# Side-chain replacements in a minibinder against a DUF4365 protein

A phenylalanine on one of the target's strands lay where a leucine, an arginine and a phenylalanine of the binder converged. The target was a DUF4365 domain-containing protein from Methylobacteriaceae, and the design was a 74-residue minibinder. All structures and binding outcomes here came from computational prediction, and none was measured in an assay.

Target sequence: MISENWSSVSPQQIGQIAEYIARIEFAKQGFSIYIPEVDDRGVDLLIHRDDTGYVKVQVKSLRGTGYVFMRKKHFKPAPDLALCLIVFSGPSFEMFFIPSTRWLTPCGVFRDNDYPEGISAPEYGINLSRKI

Starting binder sequence: MEVENENYRAVREEDGDGEVSVTVWLKDDPDGFFILYPVTSAERILRRLREFAPGLDDEVEDRLRADLERLLRQ

The predicted pose of the binder on its target:
């Protein structure tokens, strides 16, 4: 399904593909999926299953390795917020559903950056570049 | 095909084209899971698990490795 030729696909289209993948995979796992009409807070979808509460989901994607981030203004660790990370590798992908509470004790790939001198907005992140 | 115990649930699925995926749910981190597609080896799954769940007990990891190897044999 996933194209092997990304040269004709914009970053916005790649992100949209990741959101479609996430919707399909959550549906296969038995979640009900709700799409916010207005996406001004970074939440791409809301999911629910009988054995869970409602969970807000932000979707991020990478091609191979790299760094993704979520602004702390819109991503505040809580039991009802998660990150869905799609990692593309040629014609395939990997998907990770990550509770935001992982960033309460950041270690390994989970990053917490405040940028105290205002160089950038505060963020939580994932670094898959194999750096400690 | 699936394996489930007190520590995890691992599910193998195969699509109409024969491509295999494996979903791993870690029960001590109850809403986290992994889907690898296509799946190449148990070691690749475990390496990703260590990146996203670095506190996994060695005994649980050894059992998961054996279960993943069994799920991937077909």
């Amino acid at each position: 399904m996933i194209s092997e030729n990304w040269s004709s696909v914009s970053p916005q289209q790649i992100g949209q593909i990741a959101e479609y993948i996430a919707r399909i995979e959550f549906a296969k796992q038995g979640f009900s999926i709700y799409i916010p009409e207005v996406d001004d807070r970074g939440v791409d979808l809301l999911i629910h299953r009988d054995d869970t509460g409602y969970v807000k989901v932000q979707v991020k994607s990478l091609r191979g390795t790299g760094y993704v981030f979520m602004r702390k203004k819109h991503f505040k660790p809580a039991p009802d917020l998660a990150l869905c990370l799609i990692v593309f590798s040629g014609p395939s992908f990997e998907m990770f559903f990550i509770p935001s509470t992982r960033w309460l004790t950041p270690c390994g790939v989970f990053r917490d950056n405040d940028y105290p001198e205002g160089i950038s907005a505060p963020e939580y992140g994932i670094n898959l570049s194999r750096k400690i | 095909m699936e394996v489930e115990n007190e520590n995890y649930r691992a599910v193998r699925e195969e699509d109409g084209d024969g491509e295999v995926s494996v979903t791993v749910w870690l029960k001590d981190d109850p809403d986290g899971f992994f889907i690898l597609y296509p799946v190449t080896s148990a070691e690749r799954i475990l390496r990703r698990l260590r990146e996203f769940a670095p506190g996994l007990d060695d005994e649980v990891e050894d059992r998961l490795r054996a279960d993943l190897e069994r799920l991937l044999r077909q």

That central residue was the target's Phe96, met by the binder's Leu36, Arg48 and Phe52. The binder approached mainly through its fourth strand and its helix. The starting design served as the initial running best, and every replacement was made in the binder.

## Round 1

Phe33 to Asn was combined with Ile35 to Leu, both on the fourth strand. Phe33 had rested against target Phe97, while Ile35 grazed target Gln29 and Met95. Against the running best, the predicted outcome was a large loss, and the pair was dropped. No reliable complex emerged. Losing an aromatic contact or altering the strand's side-chain branching could have been responsible.

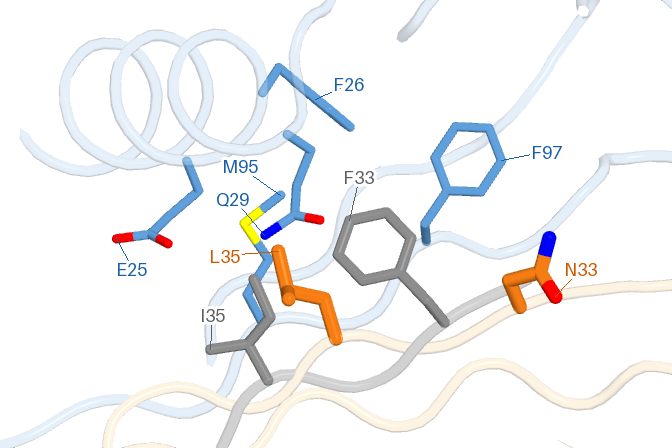
Phe33 to Asn and Ile35 to Leu near target Gln29, Met95 and Phe97, with old side chains gray, new ones orange and target residues blue. Dashes in these pictures mark polar contacts in a single prediction; the text follows the consensus of the predictions, so the two can differ.

## Round 2

Arg48 to Phe changed a helix residue that formed a salt bridge with target Glu94 and lay against Phe96. It made the design a far poorer predicted binder and was discarded. The model could not place the variant with confidence. Arginine probably suited this spot by offering both a hydrocarbon stem for the ring and a positive tip for the acid.

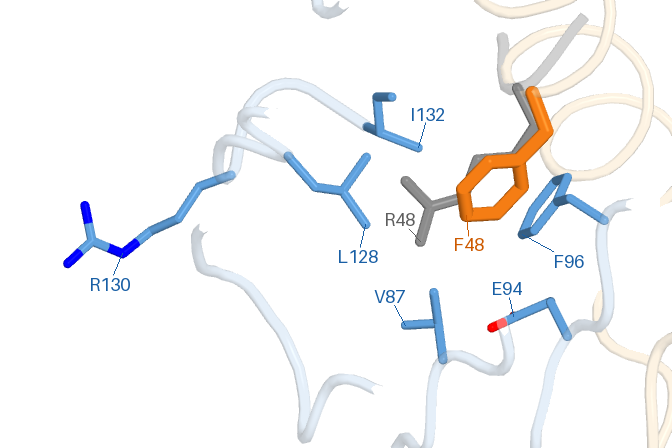
Arg48 to Phe beside target Glu94 and Phe96.

## Round 3

Phe33 to Leu replaced the ring that met target Phe97. It had essentially no effect on predicted binding and was not kept. Leu33 leaned on target Arg102 instead, and binder Asp31 gained a hydrogen bond to target Thr101. These contacts may have offset the one lost.

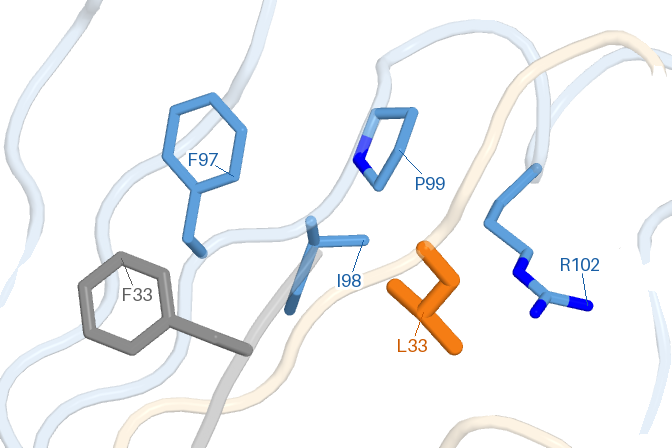
Phe33 to Leu near target Phe97 and Arg102, with the old binder overlaid on the new pose.

## Round 4

Phe34 to Lys accompanied Arg48 to His. Phe34, on the fourth strand, had no steady partner, while Arg48 engaged target Glu94 and Phe96. The pair was strongly unfavorable for predicted binding and was dropped. No dependable arrangement was found. Short, mostly uncharged histidine would probably not sustain the salt bridge, though the lysine may also have hurt.

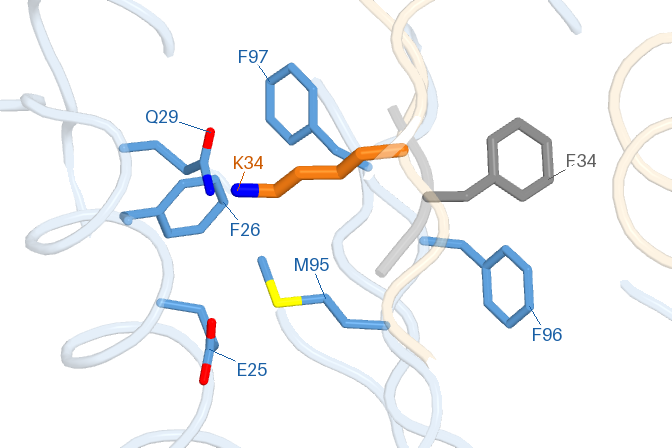
Phe34 to Lys near target Met95, Phe96 and Phe97, overlaid on the earlier pose.

## Round 5

Phe33 to Met came with Phe52 to Gln. Phe33 had touched target Phe97, and the helix residue Phe52 had nestled among target Leu85, Phe96, Ile98, Val109, Phe110, Ile126 and Leu128. When the pair was modeled, the complex was greatly destabilized, so the running best stood. The binder's placement became uncertain. A polar amide in that hydrophobic pocket was the likelier cause, but it was not isolated.

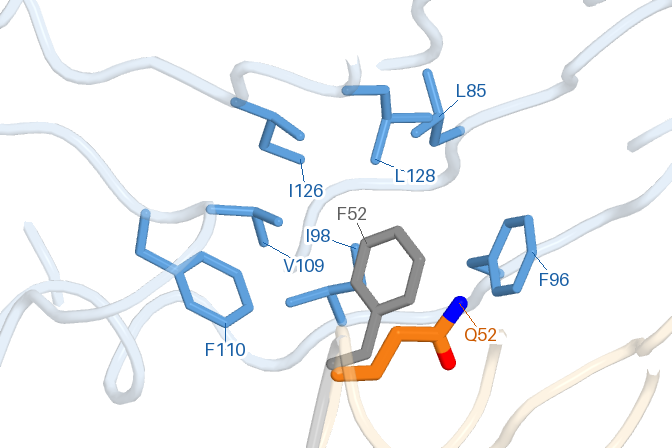
Phe52 to Gln among target Leu85, Phe96, Ile98 and Val109, overlaid on the earlier pose.

## Round 6

Phe33 to Trp and Leu36 to Asn changed strand residues that contacted target Phe97 and Phe96, respectively. The predicted outcome was a loss, and neither was retained. Trp33 still met Phe97, but Asn36 only brushed target Glu94 and Met95, and binder Trp25 lost its hydrogen bond to target Gln29. Removing nonpolar cover from Phe96 was a plausible cost.

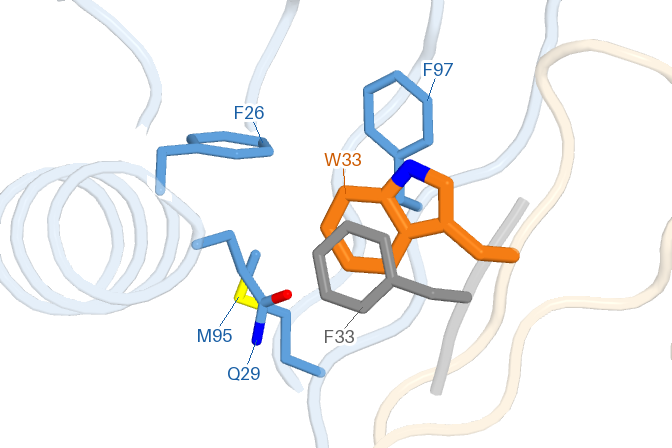
Phe33 to Trp near target Phe26, Met95 and Phe97.

## Round 7

Phe52 to Lys replaced the ring in the target's hydrophobic pocket around Phe96 and Ile98. It made the design a much poorer predicted binder and was rejected. No trustworthy complex formed. Lysine would likely fill the pocket badly and bury a charge without a partner.

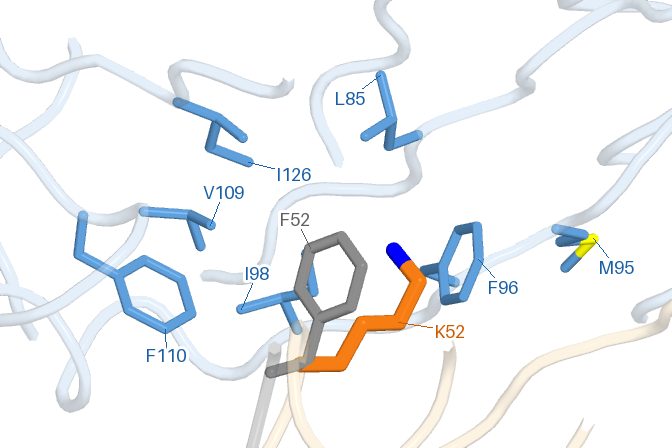
Phe52 to Lys among target Phe96, Ile98, Val109 and Ile126, overlaid on the earlier pose.

## Round 8

Phe33 to Trp, this time alone, enlarged the ring against target Phe97. Predicted binding was about the same, and the running best stayed. Trp33 kept that contact and also reached target Phe31. The position seemed tolerant of hydrophobic size, which pointed to Leu36 to Asn as the liability in round 6.

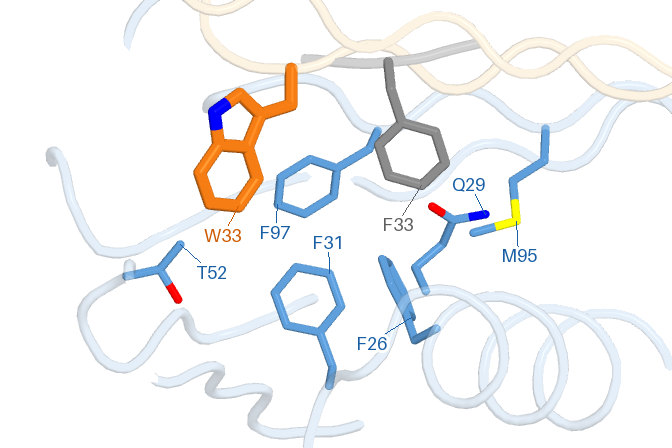
Phe33 to Trp near target Phe31 and Phe97.

## Round 9

Glu51 to Gly was paired with Ala53 to Gln. Glu51, in the helix, had skimmed target Val109, Phe110 and Leu128, and Ala53, in the following loop, had skimmed target Arg102. The pair was neutral for predicted binding and was not adopted. Gly51 formed a backbone hydrogen bond with Val109, Gln53 hydrogen-bonded to Arg102, and binder Pro54 reached target Cys107. Binder Phe52 lost touch with target Leu85, perhaps cancelling those additions.

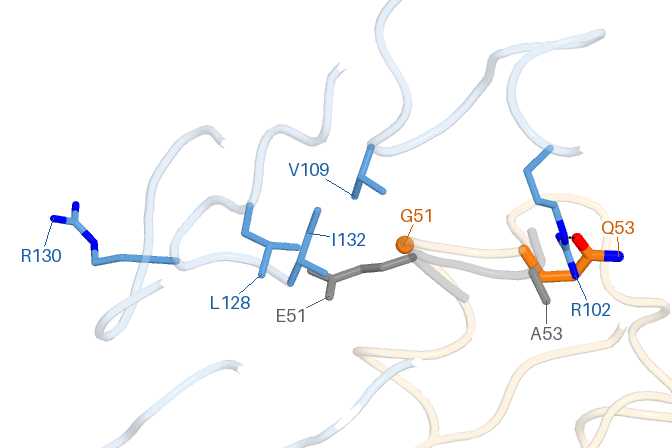
Glu51 to Gly and Ala53 to Gln near target Arg102, Val109 and Leu128.

## Round 10

Asp17 to Ser and Asp31 to Gly removed acids from loops. Asp17 had no lasting target contact, and Asp31 only grazed target Pro99. When the pair was modeled, the complex was stabilized, and this became the running best. Neither new residue gained a partner, and binder Trp25 stopped nestling against target Gln29, so the contacts did not explain the gain.

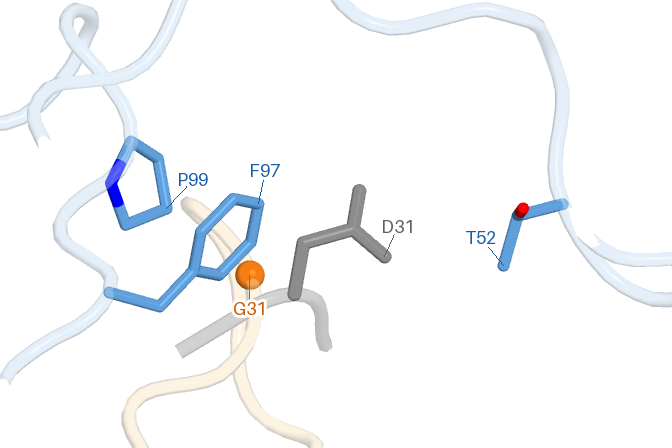
Asp31 to Gly near target Phe97 and Pro99.

## Round 11

Gly31 to Asp restored a loop acid, alongside Ile35 to Val. Gly31 had lightly touched target Pro99, and Ile35 target Met95. The predicted outcome was a loss, and both were discarded. Asp31 brushed target Pro99 and Arg102, Val35 met target Phe96, and binder Trp25 settled back against target Gln29. The added contacts left the loss unexplained. It fitted a preference for Gly31, but the valine could equally have been responsible.

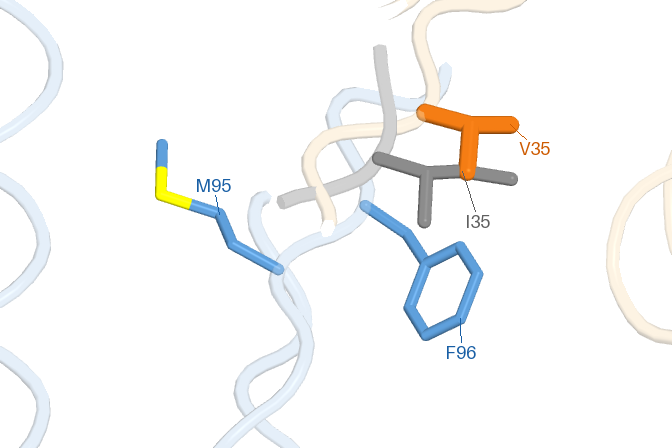
Ile35 to Val beside target Met95 and Phe96.

## Round 12

Phe34 to Met changed a strand residue that now made glancing contact with target Met95 and Phe96. It made the design a far better predicted binder and was carried forward. Met34 fitted against Phe96, binder Trp25 regained close contact with target Gln29, and the backbones of binder Gly31 and Phe52 hydrogen-bonded to target Arg102. A flexible nonpolar chain probably let the surfaces close more snugly than the rigid ring had.

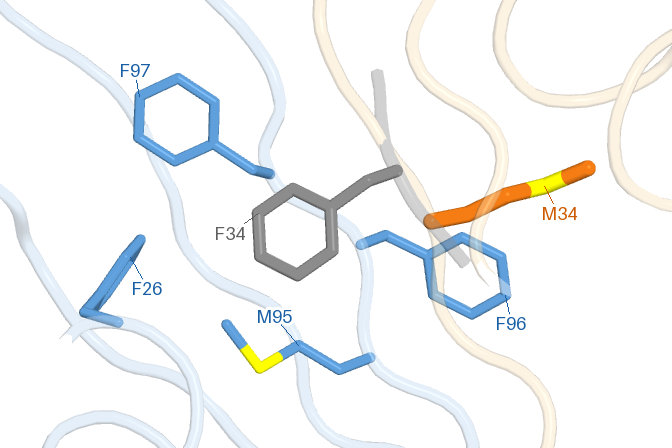
Phe34 to Met near target Met95, Phe96 and Phe97.

## Round 13

Gly32 to Glu came with Tyr37 to Phe. Gly32, in a loop, had brushed target Phe97 and Pro99, while Tyr37 lay against target Phe93 and shared a backbone hydrogen bond with it. The pair severely impaired predicted binding and was dropped. The binder shifted, Phe37 only grazed target Glu94, and binder Trp25 left target Gln29 and Phe31. Glu32 remained lightly against Pro99. Binder Asp15 and Glu19 formed salt bridges with target Lys28, but Glu19 also neared the like-charged target Glu25. Either replacement might have disturbed the strand pairing.

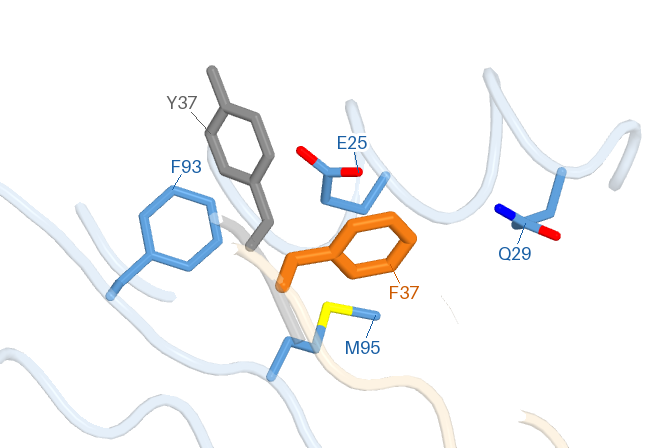
Tyr37 to Phe near target Phe93 and Met95, with the old binder overlaid on the new pose.

## Round 14

Arg44 to Gly and Phe52 to Arg both altered the helix. Arg44 had formed a salt bridge with target Glu94, and Phe52 had filled the pocket while its backbone bonded to target Arg102. The pair was highly unfavorable for predicted binding and was rejected. The model gave no credible placement. A charge in the pocket probably hurt, as in round 7, and glycine also removed a salt bridge and may have loosened the helix.

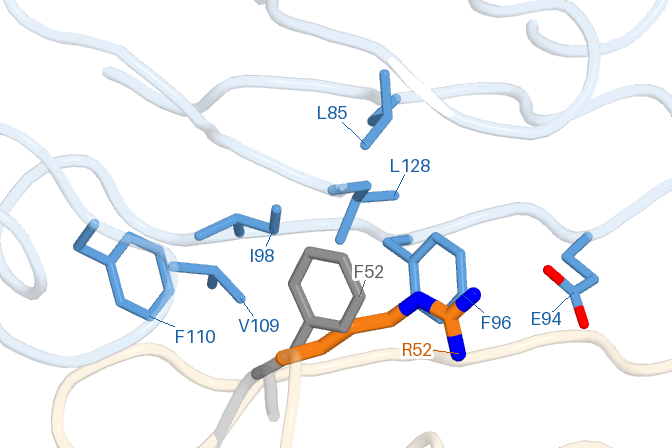
Phe52 to Arg among target Leu85, Phe96, Ile98 and Leu128, overlaid on the earlier pose.

## Round 15

Gly32 to Thr was combined with Arg47 to Glu. Gly32 had skimmed target Phe97 and Pro99, and Arg47, in the helix, had no steady partner. The modeled complex was greatly destabilized, and the running best held. Thr32 made only faint contacts, and Glu47 grazed target Lys131. Binder Pro30 and Gly31 let go of target Arg102, and binder Glu51 left target Val109. New salt bridges, from binder Glu13 to target Lys28 and binder Asp29 to target Arg102, did not compensate. The loop may have needed glycine's flexibility, although the charge reversal confounded that reading.

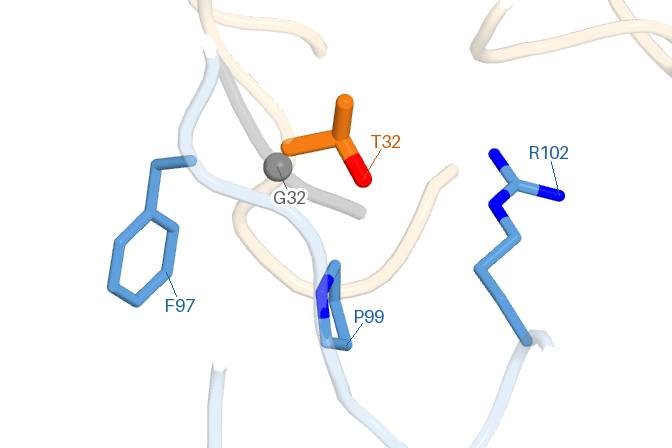
Gly32 to Thr near target Phe97, Pro99 and Arg102.

## Round 16

Tyr37 to Phe was paired with Glu51 to Leu. Tyr37 had engaged target Phe93 through backbone and side chain, and Glu51 had rested on target Val109. The predicted outcome was a loss, and neither was kept. Phe37 had no steady partner, and Leu51 only brushed target Val109, Phe110 and Ile132. Binder Gly31 lost its bond to target Arg102, and binder Pro38 left target Ser92. Both Phe37 variants lost the Phe93 pairing, suggesting a role for the hydroxyl, though it was never removed alone.

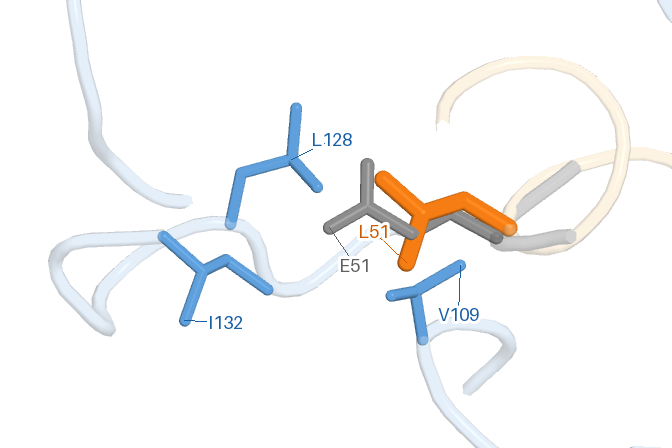
Glu51 to Leu near target Val109, Leu128 and Ile132.

## The resulting design

The best design came from round 12 and carried Asp17 to Ser, Asp31 to Gly and Phe34 to Met. Its interface was modeled with confidence, and its predicted binding was far better than the starting design's.

Final binder sequence: MEVENENYRAVREEDGSGEVSVTVWLKDDPGGFMILYPVTSAERILRRLREFAPGLDDEVEDRLRADLERLLRQ

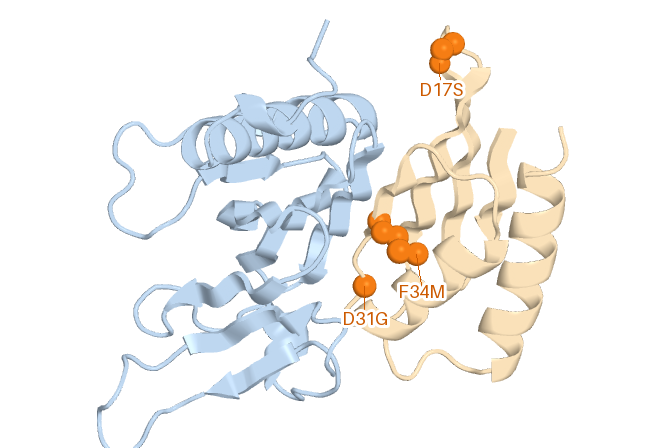
The whole final complex, with the target pale blue, the binder pale orange and the side chains that differ from the start as orange spheres.

## What the target wanted

The predictions favored a binder strand paired with the target's, with backbone hydrogen bonds from binder Phe33, Ile35 and Tyr37 to target Phe97, Met95 and Phe93. Along it, flexible, nonpolar Met34 against target Phe96 gave the clearest gain. Position 33 accepted Phe, Leu or Trp, and position 36 appeared to need a hydrophobic side chain.

On the helix, the predictions favored Phe52 in the hydrophobic pocket and Arg48 spanning target Glu94 and Phe96, with Arg44 also bridging to Glu94. Binder Trp25 held target Gln29 and Phe31 at the edge of the site.

The replacements to avoid were polar or charged residues at binder position 52 and loss of the arginine at 48. Keeping Gly31, Gly32 and Tyr37 also looked preferable, though that evidence came only from paired replacements. Extra salt bridges at the periphery did not rescue predicted binding when the strand or loop contacts gave way.